User: The target is a GFA family protein from Hwanghaeella grinnelliae.

Target sequence: MSDDRGGEHKGSCLCGGVRYTITGPLGGVTACHCRQCQKQTGLHFASIGVAFDDFRWDSEATLRRYRSSEKAERGFCCTCGSVLFWRNVMHDEIWITAGTLDQPTGVRIKQNVHTEFAGDFYTLPETTD

Starting antibody Fv, numbered sequentially along each chain: VH: QVQLQQSGAELVRPGTSVKMSCKAAGYTSTEYTLGWIKQRPGHGLEWIGDIYIRDGLTNYNEKFKVKATLTADTSSVTAYMQLSSLTSEDSAIYYCTRPYYLGFGYWGQGTLVTVSA VL: DIVMTQSPSSLAMSVGQKVTLSCKSSQSLYRPPYGGNGLAWYQQKPGQSPKMLVYFASKRYSGVPDRFIGSGSGTDFTLTISSVQAEDLADYFCQQDRNYINTFGAGTKLELK

Predicted complex (target, then binder):
Amino acid sequence: MSDDRGGEHKGSCLCGGVRYTITGPLGGVTACHCRQCQKQTGLHFASIGVAFDDFRWDSEATLRRYRSSEKAERGFCCTCGSVLFWRNVMHDEIWITAGTLDQPTGVRIKQNVHTEFAGDFYTLPETTD
Amino acid sequence: QVQLQQSGAELVRPGTSVKMSCKAAGYTSTEYTLGWIKQRPGHGLEWIGDIYIRDGLTNYNEKFKVKATLTADTSSVTAYMQLSSLTSEDSAIYYCTRPYYLGFGYWGQGTLVTVSA
Amino acid sequence: DIVMTQSPSSLAMSVGQKVTLSCKSSQSLYRPPYGGNGLAWYQQKPGQSPKMLVYFASKRYSGVPDRFIGSGSGTDFTLTISSVQAEDLADYFCQQDRNYINTFGAGTKLELK
Repeated sequence: MSDDRGGEHKGSCLCGGVRYTITGPLGGVTACHCRQCQKQTGLHFASIGVAFDDFRWDSEATLRRYRSSEKAERGFCCTCGSVLFWRNVMHDEIWITAGTLDQPTGVRIKQNVHTEFAGDFYTLPETTD
Repeated sequence: QVQLQQSGAELVRPGTSVKMSCKAAGYTSTEYTLGWIKQRPGHGLEWIGDIYIRDGLTNYNEKFKVKATLTADTSSVTAYMQLSSLTSEDSAIYYCTRPYYLGFGYWGQGTLVTVSA
Repeated sequence: DIVMTQSPSSLAMSVGQKVTLSCKSSQSLYRPPYGGNGLAWYQQKPGQSPKMLVYFASKRYSGVPDRFIGSGSGTDFTLTISSVQAEDLADYFCQQDRNYINTFGAGTKLELK
């Protein structure tokens, strides 16, 4: 009743070849507007940062990793194309695509980052608490 | 349960090298970064650097970039640190660490290095 | 590098007292992607490895007693021990990681009066 760790939160790619579980409460969503995020998603990249202690893969069967820079790695499903995550490999955490979480998530976009690079074809998503 | 198991104490002579290890027991994934922190009496804690186990990518404190060399063995999820050209200033306890968010959530027991003529 | 300044350098206390330890950074530790401050506190008892008490300035690490309360933002941070116990005699360190460069404060030694 007073446990604010939450339960489990599950997620997957579109085809189910990649699945995961997050334990405890979810953090706020951050929307990244950098050019790499636009090229990978076609829009911005909305994600939640999760420590690896709170994260596990339930299936990596179709997961593929792309090293987009010296320290950045991006995960996607090689079957259905879903973008699963971004991470800095020097940090022990994973930024999971919010859209791959099973709903209801209970979270909202809390902030926009790198907005100076935002595409000219969209407006910034609204932020709330 | 994650445990960081470090190699034993070393008594070494000046001018030599020493190599210590840190095994991430209880983990089978290679998606971890392991770090190293030096502690000398009276000098507090100094971060040396980190290594990503999967591919060996390193990030060093510039102060230690020549002194320390970090390597990893992916199959055993083990990080290694070699200290070269040892002097008395290298006598310290060296901790292996694993991050938790932006801090160090896990610490090994430490490896005592004593540099003595 | 970001300089971390802790005060006091040492503090004597009696069991049951409330104590407040200070950590100041030379630059803001606010991290926009995380929506929080990248500041951690550690306890180190004699002969032991450090243990994390607090992360993100105010979040208590797993297993840490409720009496340890982290607070602050930007450049000014505190660790409060609401009712000090005998087992809290230790050195306390703060740490930051901005720009992937980790630095620690020099520590505060907590002693029994």

All structures and binding outcomes here are predictions, with no measurements behind them.

What happens with heavy Y27F, Y52F and P99F plus light D97Y?

Model: Heavy Y52 rests against target V89 and heavy P99 against target D92. Light D97 grazes target H91, while heavy Y27 has no consistent partner. The mutant ranks far lower, so the start remains the incumbent. It cannot be placed reliably on the target, and no single mutation can be blamed.

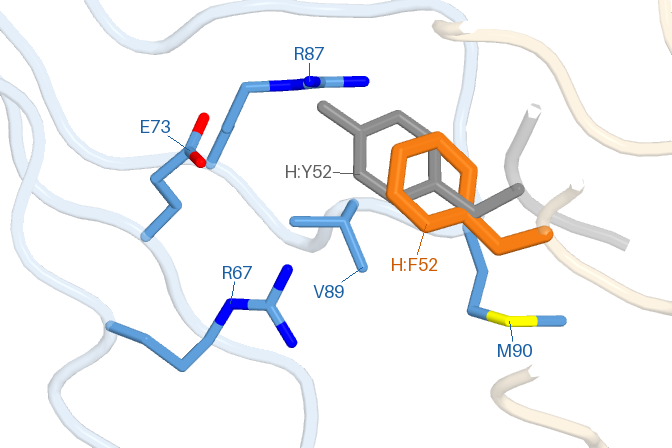
Heavy Y52F near target R67, E73, R87, V89 and M90, with the old side chain gray, the new one orange and target residues blue. Each close-up shows one of several predicted models, with close polar atoms joined by dashes; some don't hold up in repeat predictions, and the text doesn't count them.

User: What about heavy R98F?

Model: Heavy R98 forms salt bridges with target D53 and D92. This mutant is expected to be a much weaker binder. Phenylalanine finds no lasting contact, and the likely cost is leaving both aspartates without their positive partner.

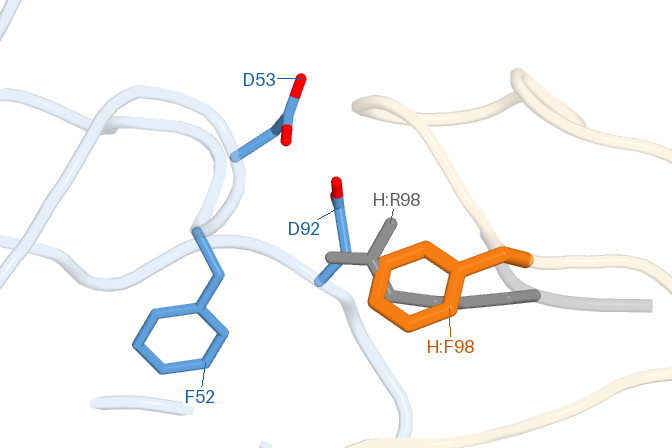
Heavy R98F with target F52, D53 and D92.

User: And heavy Y32E?

Model: Heavy Y32 lies against target D92. The mutant ranks lower than the incumbent. Glutamate does not engage the target, and neighboring heavy E31 loses a backbone hydrogen bond to target R87. A negative charge so near D92 is probably unfavorable.

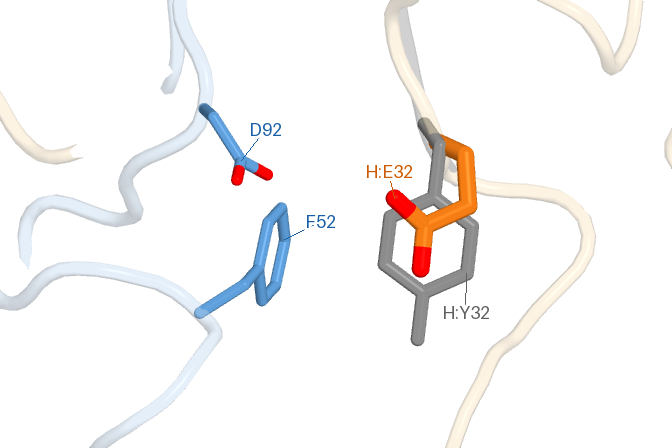
Heavy Y32E with target F52 and D92.

User: How does heavy L57W fare?

Model: Heavy L57 sits against target loop residues E70, K71 and M90. A weaker binder is expected. Tryptophan keeps those partners and some contacts appear elsewhere, but heavy E31 loses its salt bridge to target R87, and light P33 leaves target W95. The bulky ring may shift how the antibody sits.

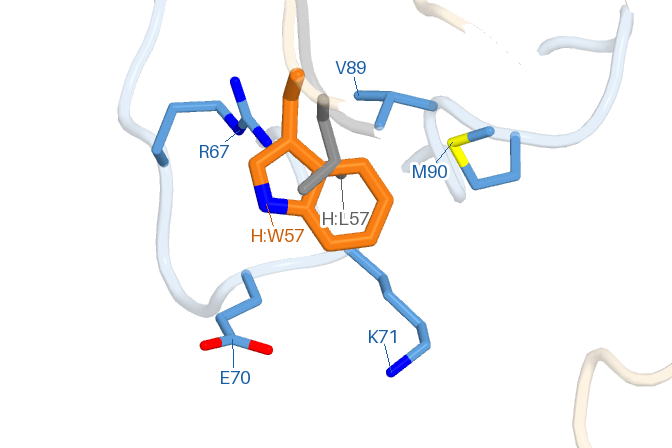
Heavy L57W among target R67, E70, K71, V89 and M90.

User: What does heavy R98Y do?

Model: It replaces the arginine that pairs with target D53 and D92, and the mutant ranks lower. Tyrosine touches D92 and hydrogen-bonds to it. That may explain why it costs less than phenylalanine, though a neutral hydroxyl cannot form a salt bridge.

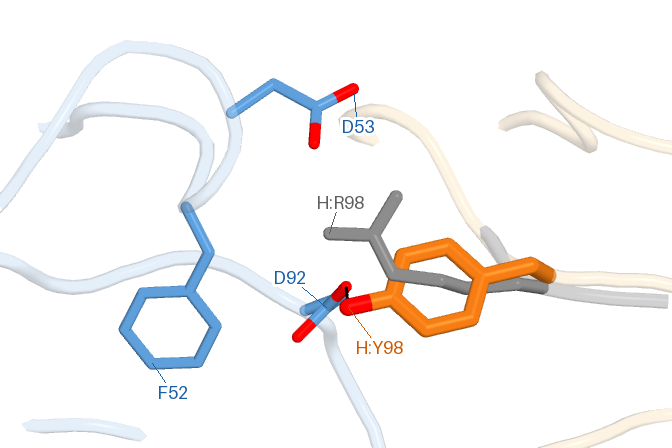
Heavy R98Y with target F52, D53 and D92.

User: And heavy Y106D?

Model: Heavy Y106 leans on target D53 and shares a hydrogen bond with it. The mutant is expected to be a weaker binder. Both interactions vanish, and two carboxylates now sit close together, where they probably repel.

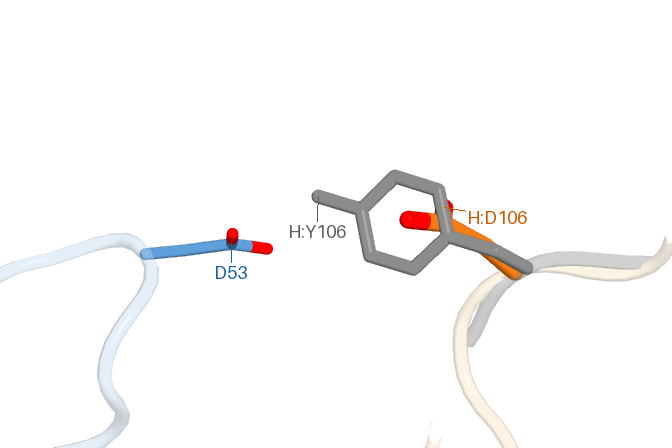
Heavy Y106D with target D53.

User: What about heavy P99R?

Model: Heavy P99, in CDR-H3, contacts target D92. This mutant ranks higher and becomes the incumbent. The arginine only brushes D92, so direct contacts do not explain the gain. Extra positive charge may suit this acidic patch, or removing proline may let the loop settle differently.

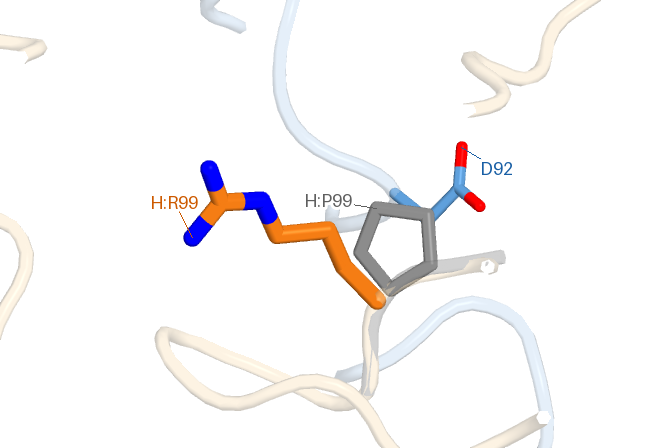
Heavy P99R with target D92.

User: How about heavy D55I, R98L and Y101E with light R60Y?

Model: In the incumbent, heavy D55 forms a salt bridge with target R67, and heavy R98 with target D92. Heavy Y101 lies on target V50 and A51 and hydrogen-bonds to the backbone of G49 and A51. Light R60 has no regular partner. The combination ranks far lower, and no trustworthy binding geometry emerges. Removing two charge pairs and an aromatic contact is a plausible cause, but the effects cannot be separated.

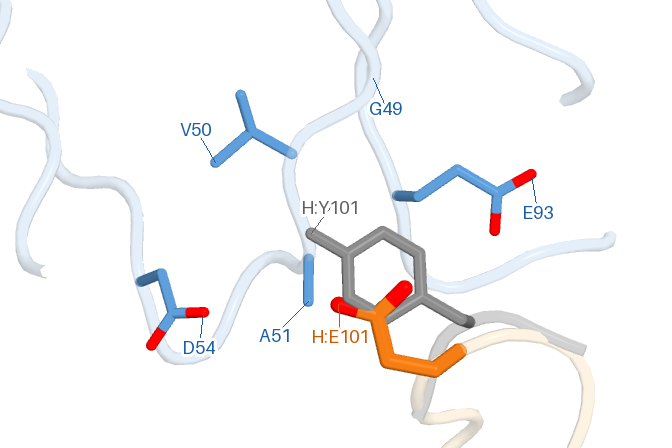
Heavy Y101E with target G49, V50, A51, D54 and E93.

User: What happens with heavy Y100N?

Model: Heavy Y100 covers target A51 and D53 and hydrogen-bonds to D54. The prediction is a much weaker binder. Asparagine meets target D92 instead, while heavy Y101 loses its contact with target V50 and its hydrogen bond to A51. The tyrosine probably helps hold CDR-H3 along this strand.

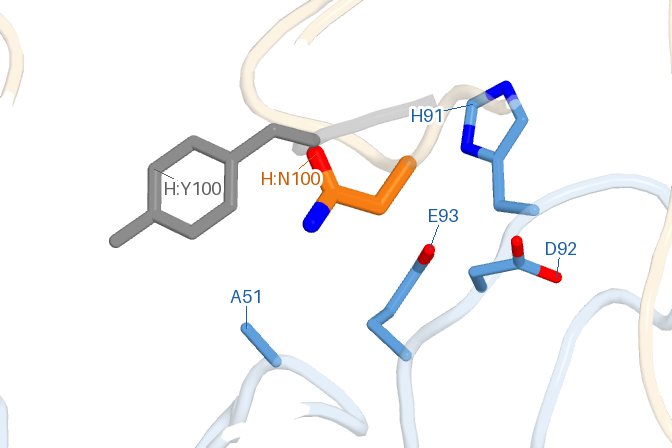
Heavy Y100N, with the old binder laid onto the new pose, near target A51, H91, D92 and E93.

User: And heavy D50Y and Y100W with light P32T and G35V?

Model: Heavy D50 skims target M90, and heavy Y100 engages target A51, D53 and D54. Light P32 makes a backbone hydrogen bond to target Q111, which light G35 just reaches. This mutant ranks far lower. Heavy Y50 settles against M90, but heavy W100 keeps only A51, and neither new light residue holds the target. Lost hydrogen bonds to D54 and Q111 may contribute, though no mutation is tested alone.

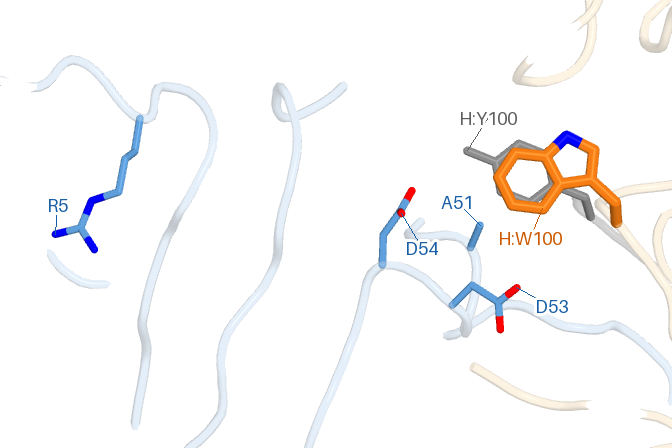
Heavy Y100W with target R5, A51, D53 and D54.

User: What does heavy Y101W do?

Model: Heavy Y101 rests on target V50 and A51, with hydrogen bonds to the G49 and A51 backbone. The mutant is expected to be a stronger binder and takes over as incumbent, keeping heavy P99R. Tryptophan gives up those bonds but spreads across target G49, V50, A51 and E93. Heavy L102 and light D97 also gain interactions with target H91. Broader packing seems to outweigh the lost bonds.

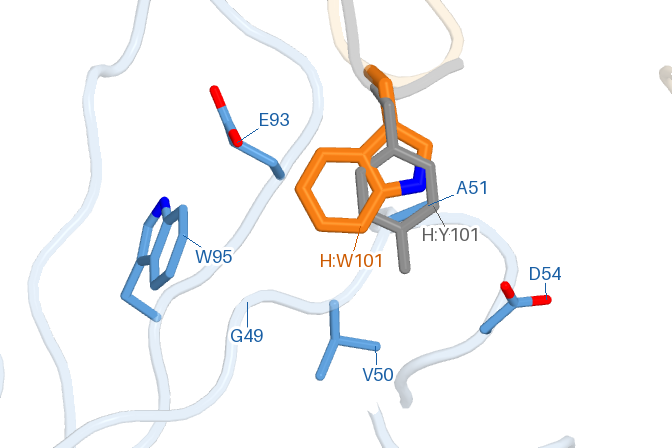
Heavy Y101W with target G49, V50, A51, D54, E93 and W95.

User: How about heavy Y32I with light R31M, N37S and Y61F?

Model: Heavy Y32 now touches target F52, while the three light residues have no persistent partners. The mutant ranks higher, so all four mutations enter the incumbent. None of the new residues contacts the target consistently. Elsewhere, heavy Y100 gains contact with target D53, heavy W101 gains a hydrogen bond between its backbone and that of target D92, and heavy R98 loses its D92 salt bridge. The benefit looks indirect and cannot be assigned to one mutation.

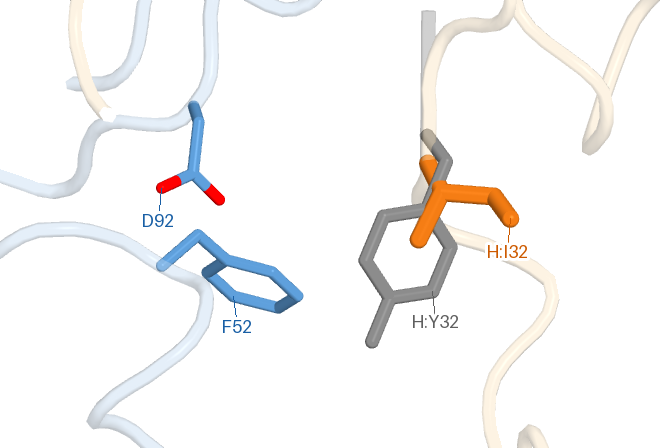
Heavy Y32I with target F52 and D92.

User: What about heavy T33S, N59P, R98N and L102V?

Model: Heavy T33 hydrogen-bonds to the target's V89 backbone and touches M90. Heavy N59 meets target K71, heavy R98 pairs with target D53, and heavy L102 contacts target H91. A much weaker binder is expected. Heavy S33 and P59 preserve their positions' contacts, but N98 only grazes target D92 and V102 disengages. Heavy Y100 also loses target D53 and D54. Removing the arginine is a likely contributor, given the single mutants there, though the other mutations may matter too.

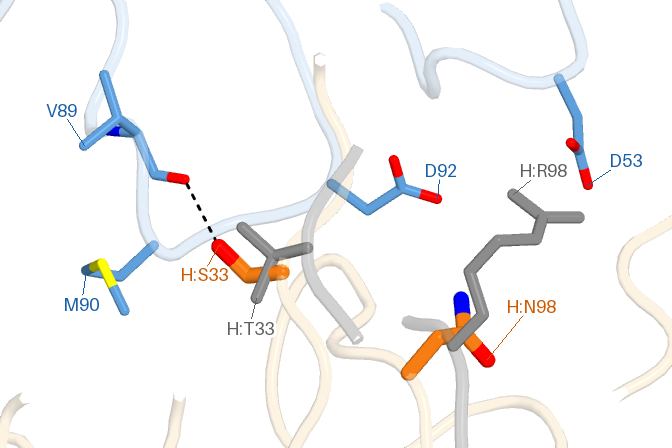
Heavy T33S and R98N with target D53, V89, M90 and D92.

User: And light D97T?

Model: Light D97 sits against target H91 and hydrogen-bonds to it. The mutant ranks about level with the incumbent, which stays. Threonine hardly reaches H91, suggesting that this hydrogen bond adds little.

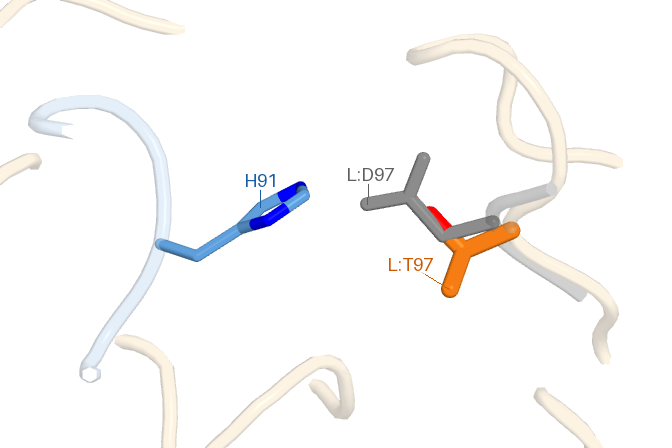
Light D97T with target H91.

User: Which design ranks highest overall?

Model: The one carrying heavy Y32I, P99R and Y101W with light R31M, N37S and Y61F. It is expected to be a much stronger binder than the start, and its interface is predicted with confidence.

Final sequence: VH: QVQLQQSGAELVRPGTSVKMSCKAAGYTSTEITLGWIKQRPGHGLEWIGDIYIRDGLTNYNEKFKVKATLTADTSSVTAYMQLSSLTSEDSAIYYCTRRYWLGFGYWGQGTLVTVSA VL: DIVMTQSPSSLAMSVGQKVTLSCKSSQSLYMPPYGGSGLAWYQQKPGQSPKMLVYFASKRFSGVPDRFIGSGSGTDFTLTISSVQAEDLADYFCQQDRNYINTFGAGTKLELK

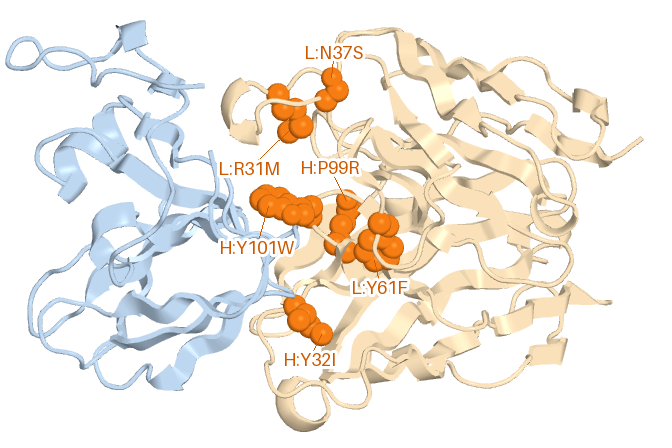
The whole final complex, target pale blue and binder pale orange, with side chains that differ from the start as orange spheres.

User: What does this target want from a binder?

Model: The predictions favor a positively charged, aromatic CDR-H3 facing the target's G49 to A51 strand and its acidic D53, D54 and D92. That means arginine at heavy 98 for a salt bridge, arginine over proline at 99, tyrosine at 100 and 106 for hydrogen bonds to aspartates, and tryptophan at 101 for broad packing.

Around that core, the favored design keeps acidic heavy E31 against target R65 and R87, acidic heavy D55 against target R67, and light Y34 and Y100 against target W95 and N88 respectively, although none of these is tested alone. The predictions disfavor acidic side chains at heavy 32 and 106, tryptophan in place of leucine at heavy 57, shrinking heavy Y100 to asparagine, and removing the charge at heavy 98.